Designing a minibinder against ribosomal protein bS6

The target is bS6, a protein of the small ribosomal subunit, here from cyanobacteria. The site is a partly hydrophobic face of its β-sheet, bordered by charged side chains, a loop bearing a tyrosine, and the start of an acidic tail. All structures and binding effects described here are computed, not measured.

Target sequence: MTVKRLYETMYILRPDLPDQEADAAIAKYQDFLVQQEAEEITIQHRGRRRLAYDIKGHREGIYIQLNYSAIPTTIEALERSMRLADDVIRYMTIKLEPEAVEESAEDIPDAEAPIEEVDTVVE

The starting minibinder, 79 residues long: GIVYVELSKSIKSRILMKLFRAGVHPEPGDYVKIEGEKLDEDNTIAIVYFAKKSNLENLVTYFFRVDKKNRIKYLKAVR

Folding the sequences together gives this model.
């Protein structure tokens, strides 16, 4: 049997999506993980957050966090789906080791991006 | 002098995710380098050098502390 491991995928939806389309996208990736036999799937809506840089003309995005147990081919398939989708502007997946599990569950601070302090500092 | 430390892939990934969560998301072609520098017996400073491919001369440096239990704390960013 292939051993499943814990992963976290954060993805960013375009901020101009109507709520219904954003909800549909979230459901789509949840269903995708179910179809790929991922387990222990949780979803956290991290809210609209400011981006440090424009992405495809956007200065903000809707951050969605997925935590799940899966085999590596599941991650590859999920990321391919996100790469091809018009509604996802960025995504990132990491493997969670024991020391990172609680960190993954922490509330994300409001969009106080470290980069803003550097960009706005008058030297 | 400076004592450099090799950071594990897990630590590097977690640092990049913390930046991603804060709205800093490297893309293909961007300059990214992550180094570890021993601070003391229990702590390592992880240093991330980052520049967008569209503006490679505008480097931002992010600093994190990695403790003995591999917990990661954001410290600051400087240009």

The binder lays its first helix across the sheet, with Met17 and Phe20 against the target's Met10 and Met92. Its Arg14, Lys18 and Arg21 pair with target glutamates, while its Phe50 and Lys52 meet Tyr53 in the target's loop. Each round mutates the best design so far, called the reference, and is judged against it.

1. Can you estimate whether K52S improves, impairs or maintains binding? It likely maintains it. The binder's Lys52 sits in a loop and leans against the target's Tyr53, whereas the short serine keeps no lasting contact. That touch appears dispensable in the starting design, which remains the reference.

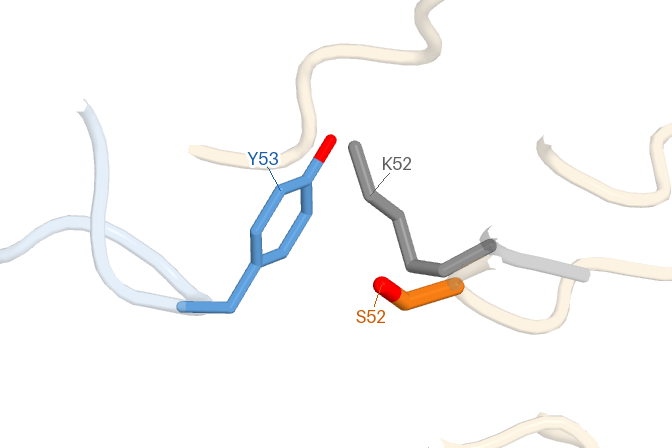
K52S beside target Tyr53, with the old side chain in gray, the new one in orange and the target in blue. Dashes in these pictures mark polar contacts in a single prediction; only those that persist from model to model count as bonds in the text.

2. How would you describe the impact of F20V on binding? Negative, most likely. From the binder's helix, Phe20 reaches the target's Met10, Ile12, Tyr63, Arg90, Tyr91 and Met92. With valine there, the binder cannot be placed reliably. Valine is hydrophobic too, but probably too short to cover this patch, and its branching suits a helix poorly. The mutation is dropped.

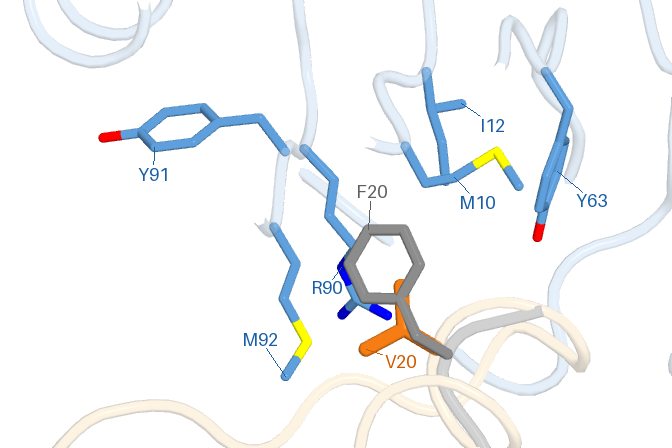
F20V among target Met10, Ile12, Tyr63, Arg90, Tyr91 and Met92.

3. What happens to affinity for the target when E27D/Y49M/S54D is introduced into the binder? Predicted affinity rises. In a binder loop, Asp27 keeps the salt bridge that glutamate makes with the target's Arg90, though it no longer lies against that side chain. Binder positions 49, in a strand, and 54, in a loop, hold no steady contact before or after. Elsewhere, the binder's Arg21 gains a backbone hydrogen bond to target Arg49, and its Arg14 loses a salt bridge to target Glu99. No single mutation can claim the gain, and all three enter the reference.

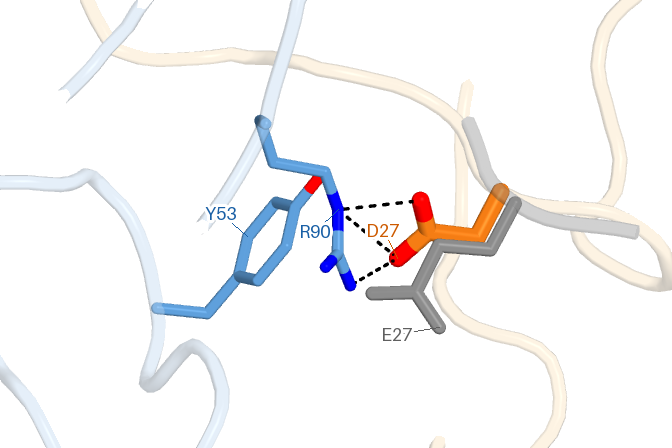
E27D with target Tyr53 and Arg90.

4. What is the expected affinity change for the V78R/R79Y variant? None to speak of. At the binder's C-terminal end, neither valine nor arginine at 78 engages the target. Position 79 trades a glancing contact with target Ile115 for an equally faint one with target Glu112. These residues seem to contribute little, and the reference stands.

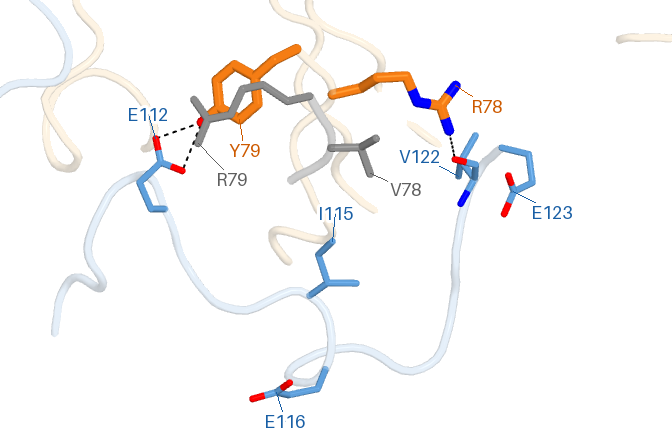
V78R/R79Y with target Glu112, Ile115, Glu116, Val122 and Glu123.

5. Does R14T/M17R improve, impair or maintain binding? It likely impairs it severely. In the reference helix, Arg14 rests on the target's Ala100 and pairs with its Glu103, while Met17 nestles among the target's Glu8, Met10, Met92 and Ile94. The variant yields no trustworthy complex and is set aside. Removing a salt bridge and pushing a charge into a largely hydrophobic patch could each hurt, but this round cannot separate them.

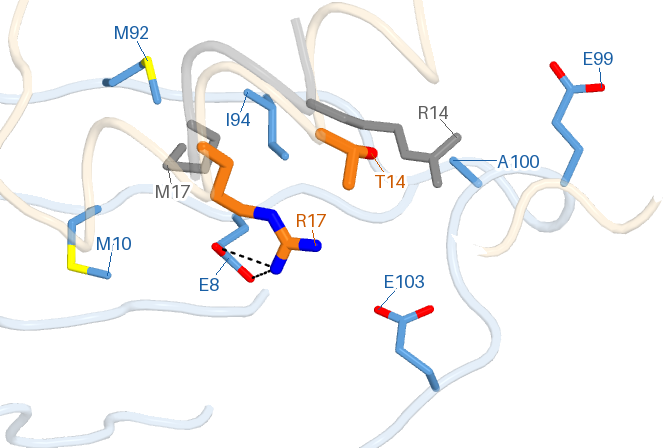
R14T/M17R with target Glu8, Met10, Met92, Ile94, Ala100 and Glu103.

6. How would you describe the effect of M17F/L19N/D30N on binding? Strongly negative, most likely. A rigid ring replaces the binder's flexible Met17 against the sheet. Its Leu19, on the same helix, has no stable target contact, and its loop residue Asp30 only grazes target Tyr53. No dependable binding position emerges for the variant. The ring may fit badly, or asparagine at 19 may unsettle the helix, and none of the three mutations is kept.

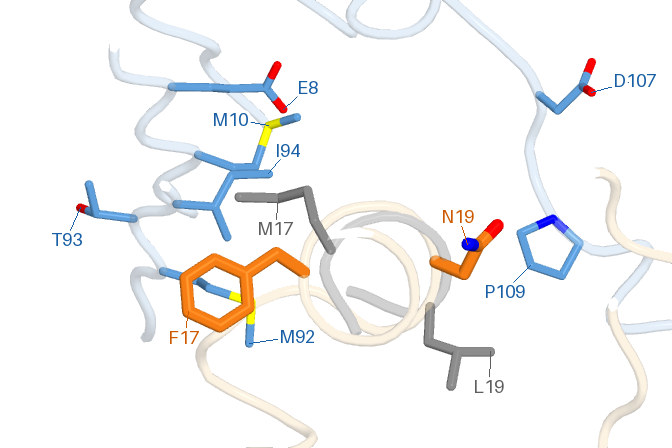
M17F/L19N laid onto the earlier design's pose, near target Glu8, Met10, Met92 and Ile94.

7. What happens to affinity when the binder carries M17R/V78Y? Predicted affinity falls. The binder's Arg17 still touches target Glu8 and Ile94, and adds salt bridges to Glu8 and Glu103 and a hydrogen bond to the Ala100 backbone. The binder's Tyr78 now meets target Glu116 and Val118, and its Arg14 and Arg21 pick up target Glu99 and Gln65, respectively. Yet position 17 gives up the target's Met10 and Met92. The new contacts plausibly fail to repay that lost hydrophobic packing, although M17R is not tested alone. The reference is unchanged.

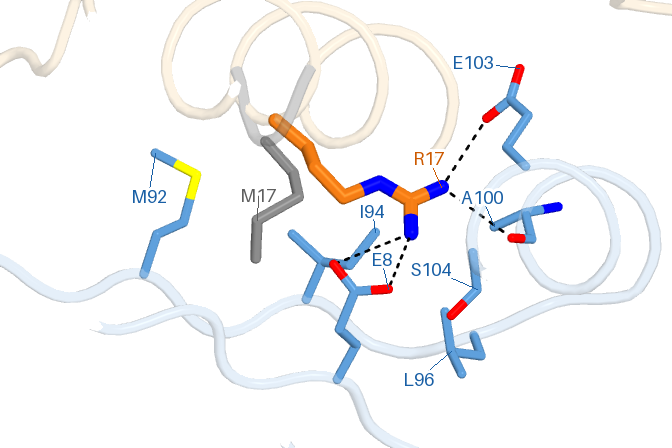
M17R with target Glu8, Met92, Ile94, Ala100 and Glu103.

8. What affinity change should we expect from K52R? Essentially none is predicted. Arginine in this binder loop lies against the target's Tyr53, as lysine does. Both are long, flexible and positive, which may be why they serve equally here. The reference keeps lysine.

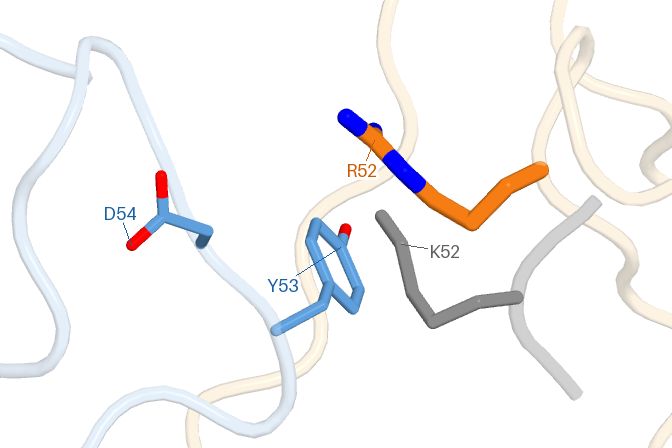
K52R beside target Tyr53 and Asp54.

9. Would you estimate that R14Y/F20M/I72R improves, impairs or maintains binding? It likely impairs it greatly. Tyrosine at binder position 14 cannot form arginine's salt bridge with target Glu103, and methionine at 20 lacks the flat ring that covers the patch around target Ile12 and Met92. The binder's Ile72, in a strand, only brushes Glu103 beforehand. The variant's placement is too uncertain to read contacts from. The helix mutations are the natural suspects, without proof against either, and all three are discarded.

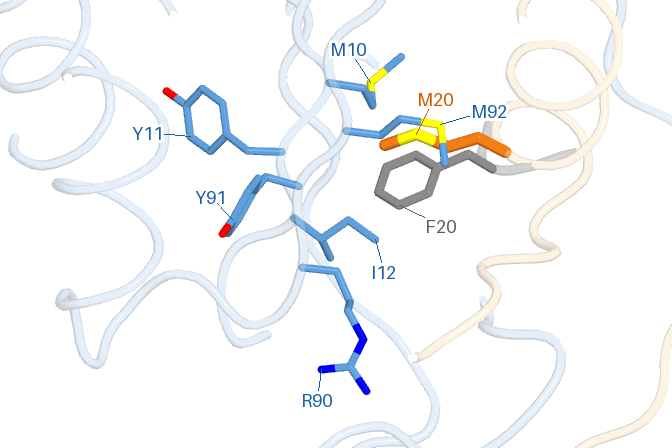
F20M laid onto the earlier design's pose, among target Met10, Ile12, Arg90, Tyr91 and Met92.

10. How would you describe the impact of A22R on binding? Positive, most likely. On the binder's helix, Ala22 skims the target's Arg50 and Ile108, and arginine just as lightly skims Arg50, Pro109 and Ala113. Elsewhere, binder Phe20 gains a backbone hydrogen bond to target Tyr63, while binder Val60 and Tyr74 settle against target Ile115 and Ala113, respectively. Added positive charge may suit the acidic tail, but Arg22 forms no salt bridge, and its own contacts hardly explain the gain. This variant becomes the reference.

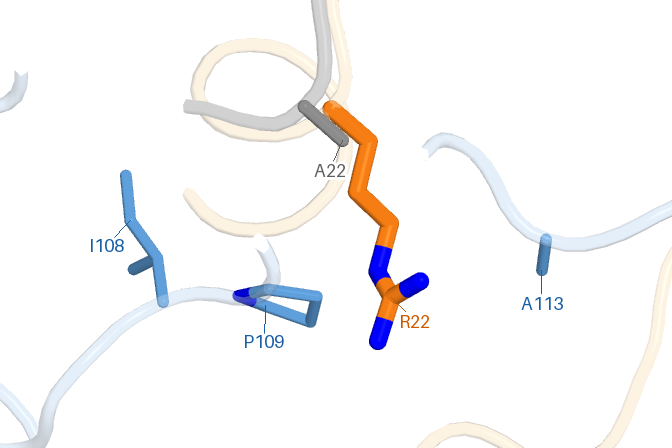
A22R with target Ile108, Pro109 and Ala113.

11. What happens to affinity when P26F/N58D is introduced? Predicted affinity rises sharply. The binder's loop residue Pro26 has no lasting contact, but phenylalanine reaches the target's Met92. Its neighbours Val24 and His25 also come to rest on target Tyr53. Binder position 58, in another loop, stays off the interface. The Phe20 hydrogen bond and Tyr74 contact from round 10 disappear, as does a salt bridge from binder Arg79 to target Glu117. Wider hydrophobic coverage is an attractive explanation, though a contribution from Asp58 cannot be excluded. Both mutations join the reference.

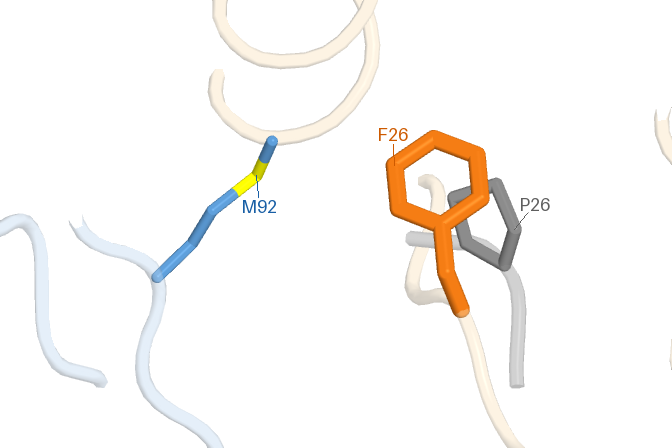
P26F beside target Met92.

12. What is the expected affinity change for the K52H variant? A decrease. Histidine still touches the target's Tyr53, but the binder's Val24 loses its contact with that residue, while its His25 gains a backbone hydrogen bond to it. The shorter, stiffer side chain may rearrange the packing around the tyrosine unfavorably. Lysine stays.

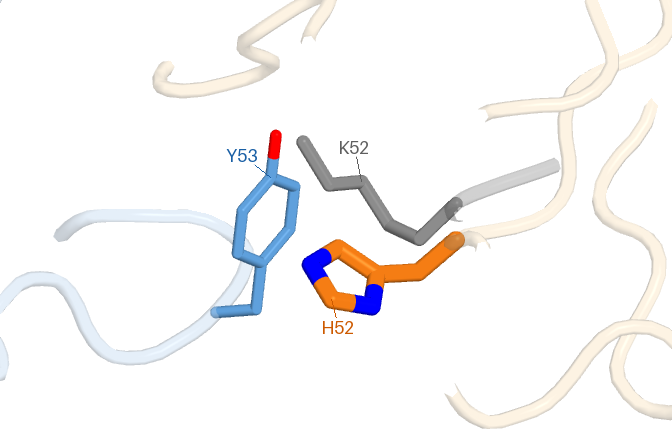
K52H beside target Tyr53.

13. Does R14K/F50H improve, impair or maintain binding? It likely impairs it badly. In the reference, binder Arg14 meets target Ala100 and Glu103, and the strand residue Phe50 presses against target Tyr53. Lysine keeps the charge but loses arginine's broad hydrogen-bonding tip, while histidine offers a smaller, more polar ring. Either could matter, and with no convincing complex we cannot tell which. Neither is carried forward.

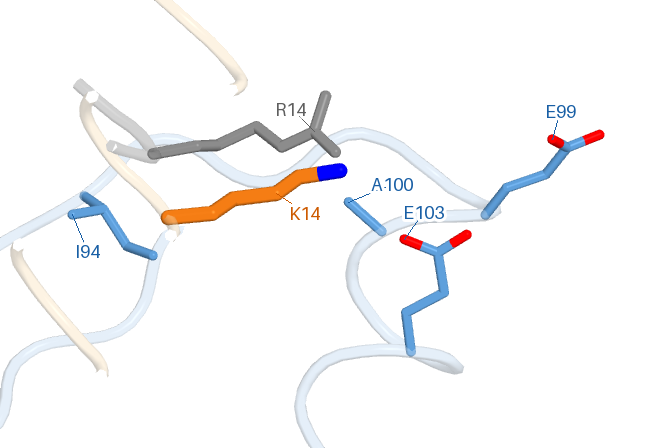
R14K with target Ile94, Glu99, Ala100 and Glu103.

14. How would you judge the impact of F20N on binding? Strongly negative, most likely. The binder's Phe20 covers the target's Met10, Ile12, Arg90, Tyr91 and Met92, and with asparagine the binder finds no reliable seat. A small polar amide is a poor partner for that surface. Together with the valine of round 2, this suggests a need for hydrophobic bulk, and the reference retains its ring.

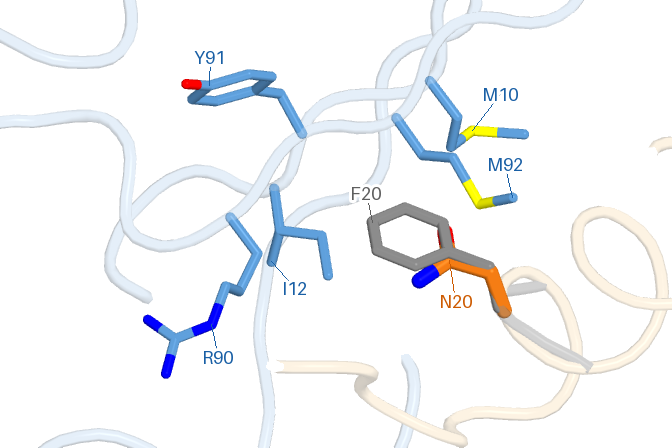
F20N laid onto the earlier design's pose, among target Met10, Ile12, Arg90, Tyr91 and Met92.

15. What happens to affinity when the binder takes on R14V/D27Q/I72Y? Predicted affinity falls steeply. Binder Val14 still touches target Ala100 but cannot pair with Glu103. Binder Gln27 lies along target Arg90 and hydrogen-bonds to it in place of the salt bridge, and position 72 merely shifts a faint contact from target Glu103 to Asp107. The binder's Ser10 gains target Glu97 and Glu99, and its Phe20 gains target Tyr63, but its Val24 and His25 leave Tyr53 and its Phe26 leaves Met92. Losing the charge pairs may loosen that loop's hold, though no mutation is isolated. The reference stands.

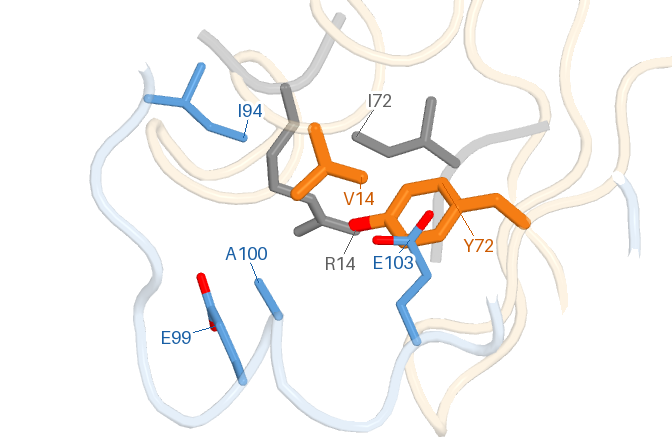
R14V/I72Y with target Ile94, Glu99, Ala100 and Glu103.

16. What affinity change do you expect for K52R/V60I? The prediction is a decrease. Binder Arg52 stays against target Tyr53, while strand position 60 moves its slight contact from Tyr53 to target Ile115. As in round 12, binder Val24 leaves Tyr53 and binder His25 gains a backbone hydrogen bond to it. K52R is neutral in round 8, which casts suspicion on V60I, but the reference has changed since then, so either may be responsible. Both are dropped.

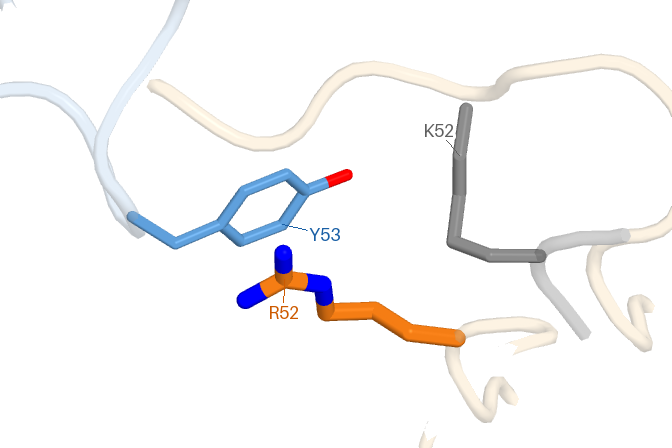
K52R beside target Tyr53.

The best design overall comes from round 11. It carries A22R/P26F/E27D/Y49M/S54D/N58D, has a confidently modelled interface, and is predicted to bind far better than the start.

Its sequence: GIVYVELSKSIKSRILMKLFRRGVHFDPGDYVKIEGEKLDEDNTIAIVMFAKKDNLEDLVTYFFRVDKKNRIKYLKAVR

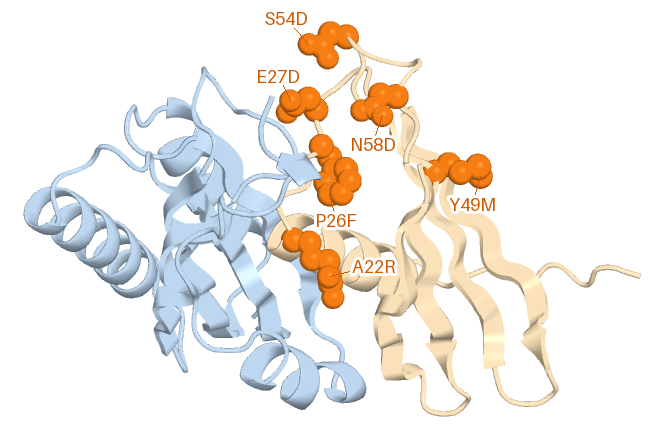
The whole final complex, with the target in pale blue, the binder in pale orange and the side chains that differ from the start as orange spheres.

So what does this target want from a binder? The predictions favor a hydrophobic centre on the binder's helix: a large aromatic ring at 20 and a flexible methionine at 17, together covering the target's Met10, Ile12, Met92 and Ile94. They also favor a design in which binder Phe26 extends that cover over Met92, while binder Val24, His25, Phe50 and Lys52 gather around target Tyr53. At the rim, the favored design matches charges, pairing binder Arg14 and Lys18 with target Glu103, binder Arg21 with target Glu8, and binder Asp27 with target Arg90, and it places its Arg22 near the acidic tail.

The predictions disfavor a small or polar residue at binder position 20. Every variant that replaces the binder's Met17 or Arg14 also fares worse, though always in company with other mutations, and so does every variant that pulls its Val24 off target Tyr53. Above all, they advise against trading the hydrophobic packing on the sheet for extra polar contacts around it.